The target is a polyketide cyclase from Streptomyces.

Target sequence: MGSVTGSISISVPFADVFAVVSDPERLPDWCTDFARASRKDGDHWTVDTPFGPVEVRSSADRGTGVVDFRVVSEHGDHRAFTRLIAVSDNESEFVFTRLFGAGEGEAEAPQLLAVIEGRLKALSSLF

Starting minibinder sequence: SQEEKIEQFEFFLGTARSYLTPALYNIEQSKDPALTPEAKEEKKEEVTKMVEQAAVDYWEGLQQ

Co-folded model of the target and the binder:
Amino acid sequence: MGSVTGSISISVPFADVFAVVSDPERLPDWCTDFARASRKDGDHWTVDTPFGPVEVRSSADRGTGVVDFRVVSEHGDHRAFTRLIAVSDNESEFVFTRLFGAGEGEAEAPQLLAVIEGRLKALSSLF
Amino acid sequence: SQEEKIEQFEFFLGTARSYLTPALYNIEQSKDPALTPEAKEEKKEEVTKMVEQAAVDYWEGLQQ
């Protein structure tokens, strides 16, 4: 059991990054490998993906910069934990941790990290 | 460019694998007594084919 963590520095204020990452409607803008569209569906979001629709639940706390995600599909349930940090008025650091899911371990870590890094690069490109 | 399309496809393949690996594991390790060995194999084949088709569709979309 374990996790993979990536991070990125983005030269914009905390509020700008938080507005994107805290809003599941914006998932298609930065999780471009995964989210085609995102719509609010009762107490969760239904996200259309290349593998079919999935249920996404998230929680965000502006005071701490924490944004947590849980993704549930027919065949899996996994969680990602993120933290947004105000380094200065115009510089933010975003940390993204993905817990290993079923059947995943150190052998999968390089590939999972590459996926995280691709999403962080896409997020940074929005600004 | 063709190089950018290849990079994007490789990004997607990482995601596809990260979906498929847990799916196959969870199906195989299921303790649902309704899932016979034959039903587990059928479900594993089904999810594998779906993920393979998603990769084909993704690559074809990049060519447009």

Every structure here, and every gain, loss or neutral effect, is computed rather than measured.

## Candidate 1: N26Y

Does N26Y make this a better or a worse binder? Neither; predicted binding stays comparable. The binder's N26, on helix 1, hydrogen-bonds to the backbone of target H75. Tyrosine instead rests against target E74 and H75, while binder T21 picks up a contact with target E108. The trade appears even, and the starting design remains the running best.

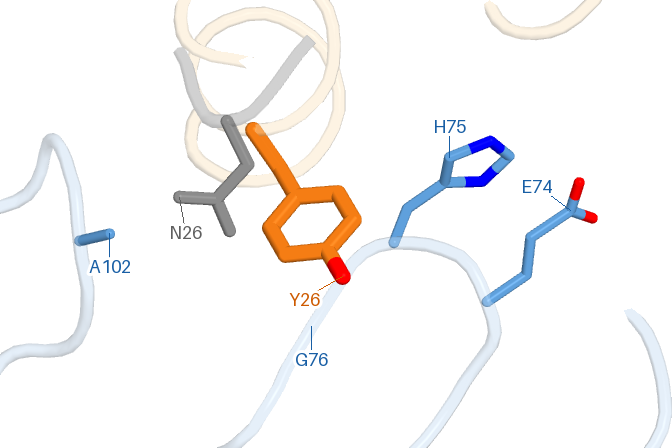
N26Y, with the old side chain in gray, the new one in orange and target E74, H75, G76 and A102 in blue. Dashes in these pictures mark polar contacts in a single prediction; the discussion ignores those that don't recur across predictions.

## Candidate 2: L13A

How does L13A look for binding? Unremarkable, with predicted binding about the same. Neither leucine nor alanine makes a lasting target contact from this spot on helix 1, which probably explains why trimming it matters so little. L13 stays.

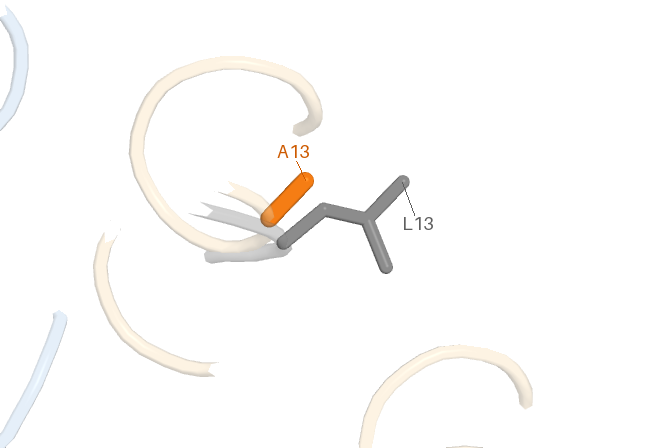
L13A, with no target residue near enough to draw.

## Candidate 3: F11Y

Is F11Y worth making? Probably not; binding is predicted to fall sharply. On helix 1, the binder's F11 nestles against target D33, V115, G118 and R119. Tyrosine keeps much of that packing and adds hydrogen bonds to D33 and the R119 backbone, so the contacts alone don't explain the loss. Perhaps burying a polar hydroxyl costs more than those bonds repay.

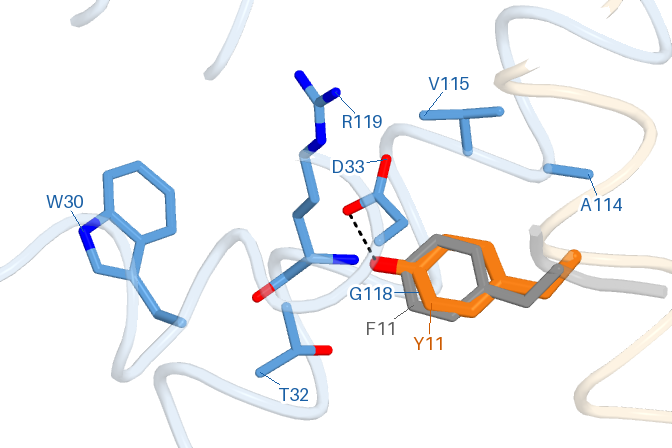
F11Y among target residues including D33, V115, G118 and R119.

## Candidate 4: R17L and S18W

Imagine the running best with just R17L and S18W added. How would its affinity compare? It is predicted to be far lower. On helix 1, binder R17 hydrogen-bonds to target Q111, while S18 grazes target R98, E104, Q111 and L112. The mutant cannot be placed reliably on the target. Losing arginine's bond or crowding in a tryptophan could each be responsible, and neither mutation is kept.

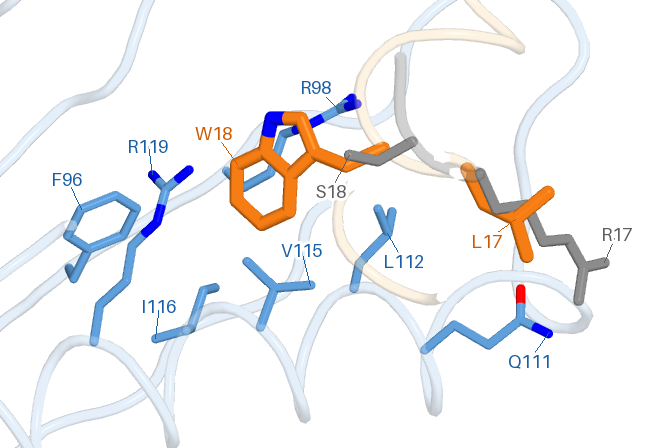
R17L and S18W, with target residues including R98, Q111, L112 and V115.

## Candidate 5: A54L

Would you expect A54L to help the binder engage the target? No, it is predicted to hinder engagement. The binder's A54, on helix 2, fits against target P50 and F51. Leucine touches only F51, and binder V51 loses its own contact there, although binder P22 gains one with target A102. The larger side chain may hold helix 2 away from this hydrophobic patch.

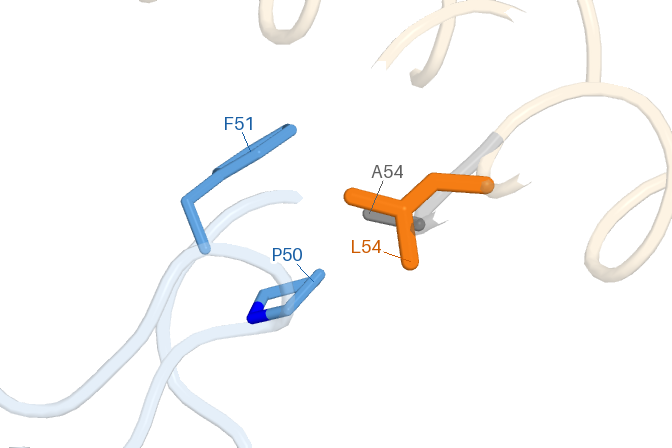
A54L beside target P50 and F51.

## Candidate 6: Y25F

Is the binder better or worse with Y25F? Neither; it is computed to be comparable. Both rings lie against the target's loop residues A102 and G103 from helix 1, suggesting that the hydroxyl adds little. The binder keeps Y25.

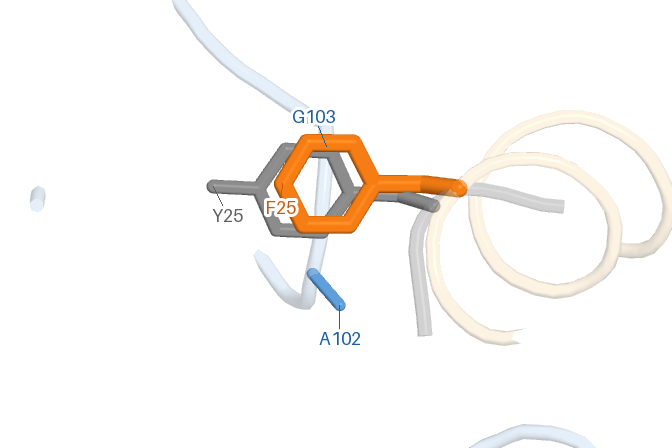
Y25F next to target A102 and G103.

## Candidate 7: Y25H and I27N

How do Y25H and I27N look together? Very poor; modelled binding deteriorates steeply. Histidine still meets target A102 and G103, asparagine gives up isoleucine's faint touch on target H75, and binder P22 gains a contact with A102. These modest shifts don't explain so large a drop. Both mutations shed nonpolar surface on helix 1, but their effects can't be separated.

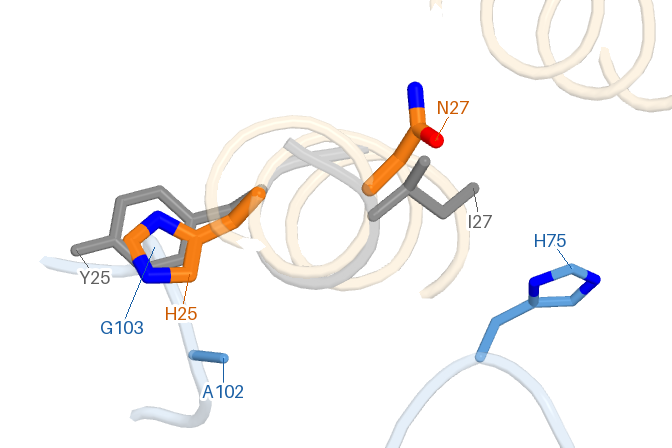
Y25H and I27N with target H75, A102 and G103.

## Candidate 8: G14Y

What about G14Y: is it worth it? Probably, yes. A gain in binding is predicted. Lacking a side chain, the binder's G14 only brushes target Q111 and V115. Tyrosine reaches from helix 1 to Q111 and A114 on the target's helix, plausibly filling vacant space, and binder T21 gains a contact with target E108. G14Y joins the running best.

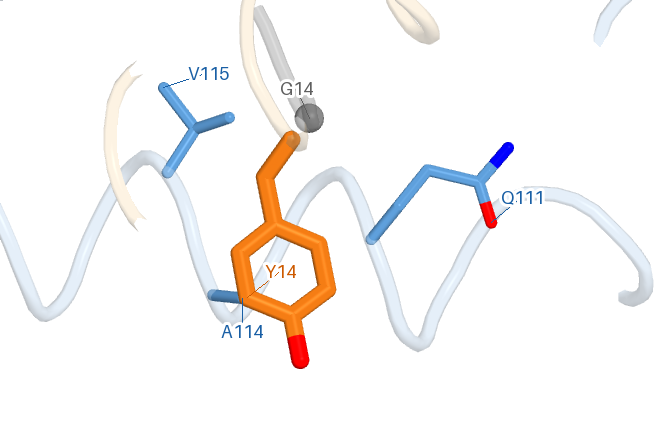
G14Y alongside target Q111, A114 and V115.

## Candidate 9: F11H and T21N

Suppose the running best also carries F11H and T21N. Where does its affinity land? Much lower, by prediction. Histidine only skims target A114, V115 and G118, where phenylalanine sits firmly against D33, V115, G118 and R119. Asparagine loses threonine's contact with target E108, and binder I27 slips off target H75. Lost packing is a likely cause, though either mutation could be to blame.

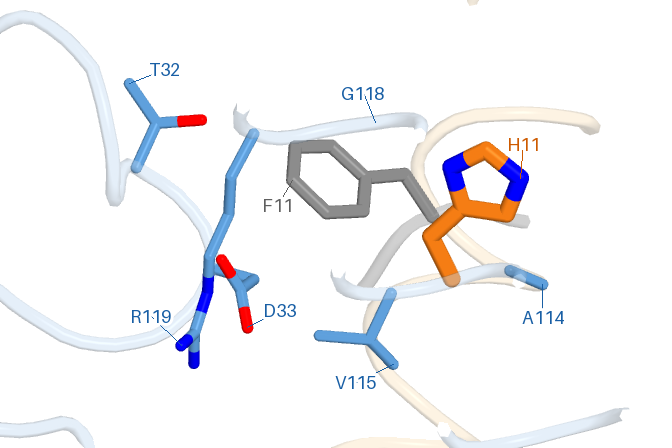
F11H, with target residues including D33, A114, V115 and G118.

## Candidate 10: T21I

Should T21I help the binder engage? No, weaker engagement is expected. Threonine and isoleucine both touch target E108, so the change of residue brings no new partner. A charged glutamate may simply prefer a small, hydroxyl-bearing neighbour to a larger hydrocarbon. The binder keeps T21.

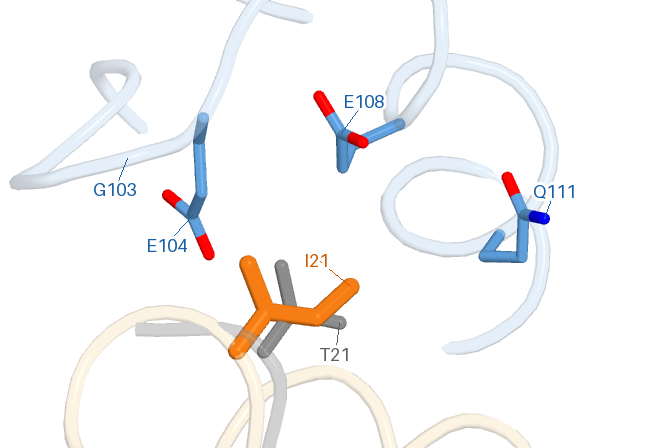
T21I near target G103, E104, E108 and Q111.

## Candidate 11: F11Q and A16Y

Do F11Q and A16Y yield a better or a worse binder? A far worse one is predicted. On helix 1 of the running best, F11 covers the target patch around V115 and G118, and A16 tucks against target F51. The mutant has no trustworthy bound arrangement. Glutamine may be too polar, or tyrosine too bulky, but the pair can't tell us which.

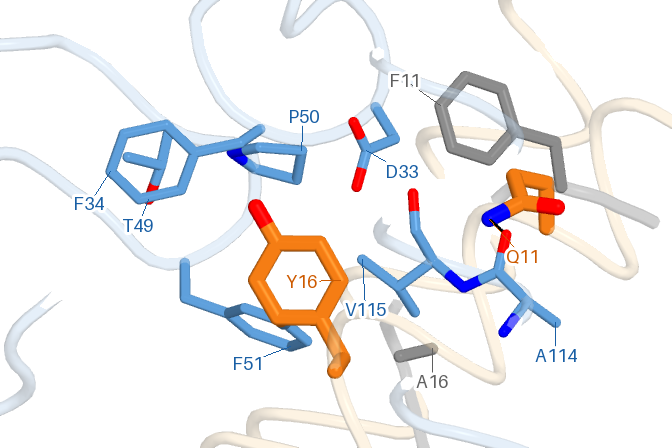
F11Q and A16Y, with target residues including D33, P50, F51 and V115.

## Candidate 12: P22T and G61D

How does pairing P22T with G61D look? Promising: predicted binding improves. On helix 1, threonine keeps proline's contact with target H78 and adds hydrogen bonds to H78 and the target's A102 backbone, something proline's side chain cannot do. On helix 2, aspartate replaces an unengaged glycine and forms a salt bridge with target R36.

Elsewhere, binder S18 gains a hydrogen bond to target E104, and binder Y58 one to the target's T32 backbone, while binder T21 leaves target E108. Either mutation could drive the gain, and both are carried forward.

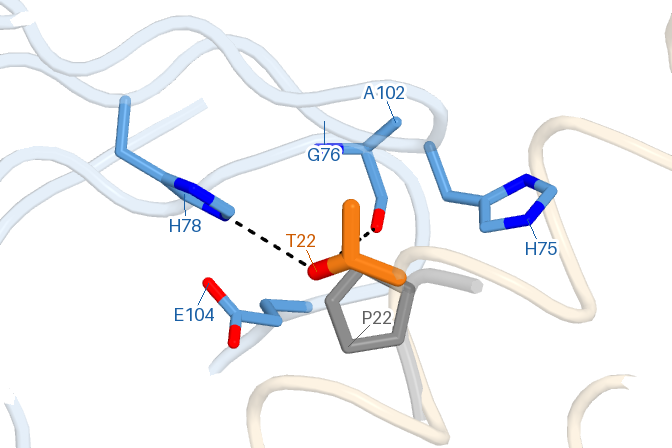
P22T, with target residues including H78, A102 and E104.

## Candidate 13: F11L

Is F11L worth a try? Probably, yes; stronger binding is predicted. Leucine exchanges phenylalanine's contacts with target D33, V115, G118 and R119 for contact with A114. Meanwhile, binder Y14, T15 and T21 gain packing against target V115, F51 and G103, respectively.

A smaller side chain that is still nonpolar may let helix 1 settle more snugly. That would fit the poor results of candidates carrying the more polar tyrosine, histidine or glutamine, though only tyrosine is tested alone. F11L enters the running best.

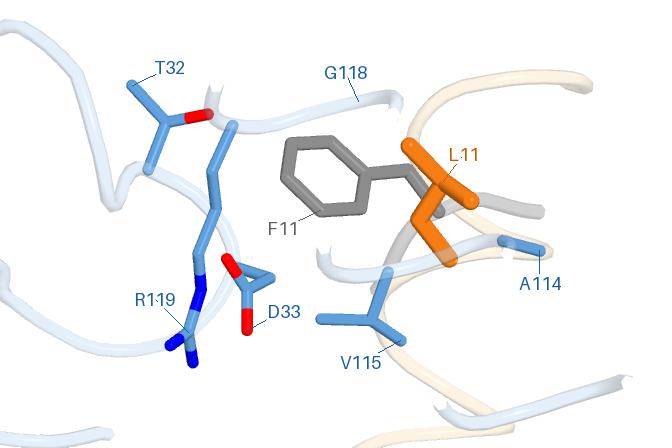
F11L among target residues including D33, A114, V115 and G118.

## Candidate 14: Y58K

Picture a binder that differs from the running best only by Y58K. How does its affinity compare? It is predicted to be roughly unchanged. From helix 2, Y58 hydrogen-bonds to the target's T32 backbone and leans on target P50. Lysine scarcely reaches T32, and binder Q8 loses its hydrogen bond to that residue too. The contacts don't show why these losses are tolerated. Y58 stays.

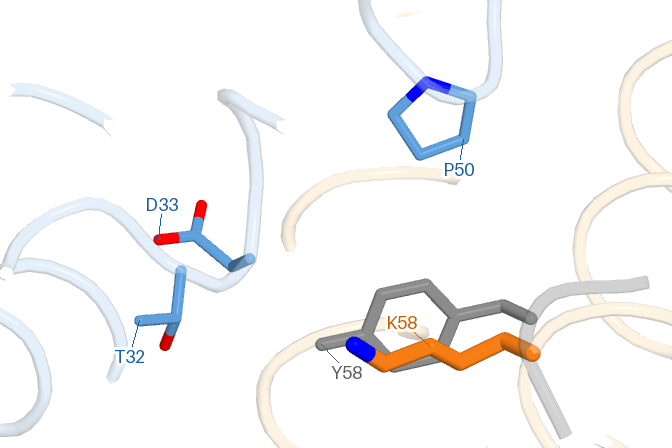
Y58K near target T32, D33 and P50.

## Candidate 15: N26T

Would you expect N26T to aid engagement? No, modelled engagement seems unaffected. Threonine preserves asparagine's hydrogen bond to the backbone of target H75 and adds packing against it. Since tyrosine is also neutral here, the position looks tolerant. The binder keeps N26.

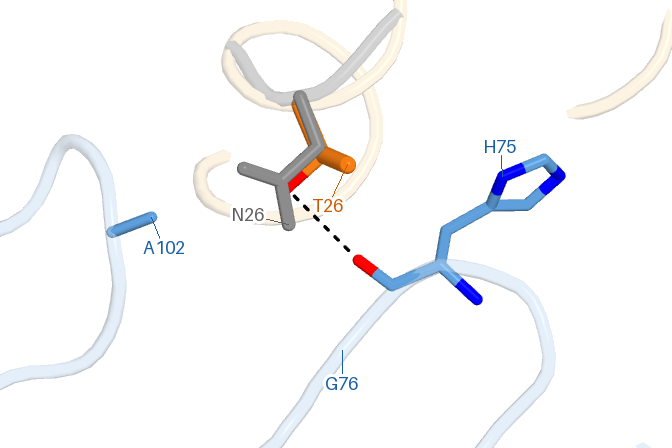
N26T beside target H75, G76 and A102.

## Candidate 16: Y14F

Does Y14F leave the binder better or worse? Neither; predicted binding remains similar. Phenylalanine meets the same target residues as tyrosine, Q111, A114 and V115, which suggests that the ring does the work. Y14 is retained.

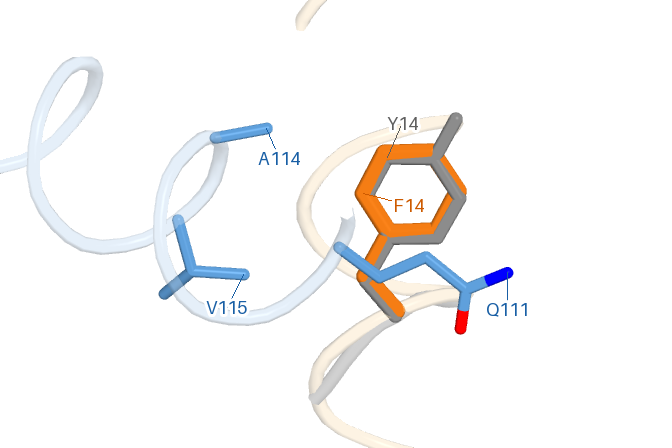
Y14F against target Q111, A114 and V115.

## What this target wants

The overall best is candidate 13, which carries F11L, G14Y, P22T and G61D. It is predicted to bind far better than the starting design, with a confidently modelled interface.

Final sequence: SQEEKIEQFELFLYTARSYLTTALYNIEQSKDPALTPEAKEEKKEEVTKMVEQAAVDYWEDLQQ

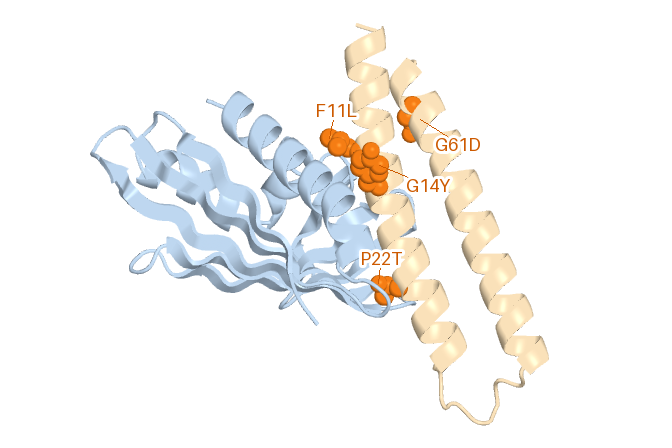
The final complex, with the target in pale blue, the binder in pale orange and the changed side chains as orange spheres.

Against the target helix bearing Q111, A114 and V115, the predictions favor leucine at binder position 11 and an aromatic ring at 14. Target F51 is surrounded by binder F12, T15, A16, Y19, M50, V51 and A54, and small alanine is preferred to leucine at 54.

The predictions also favor matched polar partners. Binder T22 bonds to target H78 and A102, and binder D61 pairs with target R36, though these two mutations are supported only together. Binder T15 hydrogen-bonds to target D33, and binder S18 to target R98 and E104.

Binder positions 13, 26 and 58 tolerate the substitutions tried, and 25 accepts tyrosine or phenylalanine. The predictions argue against polar groups at 11, isoleucine at 21 and extra bulk at 54, as well as the pairs R17L with S18W and Y25H with I27N.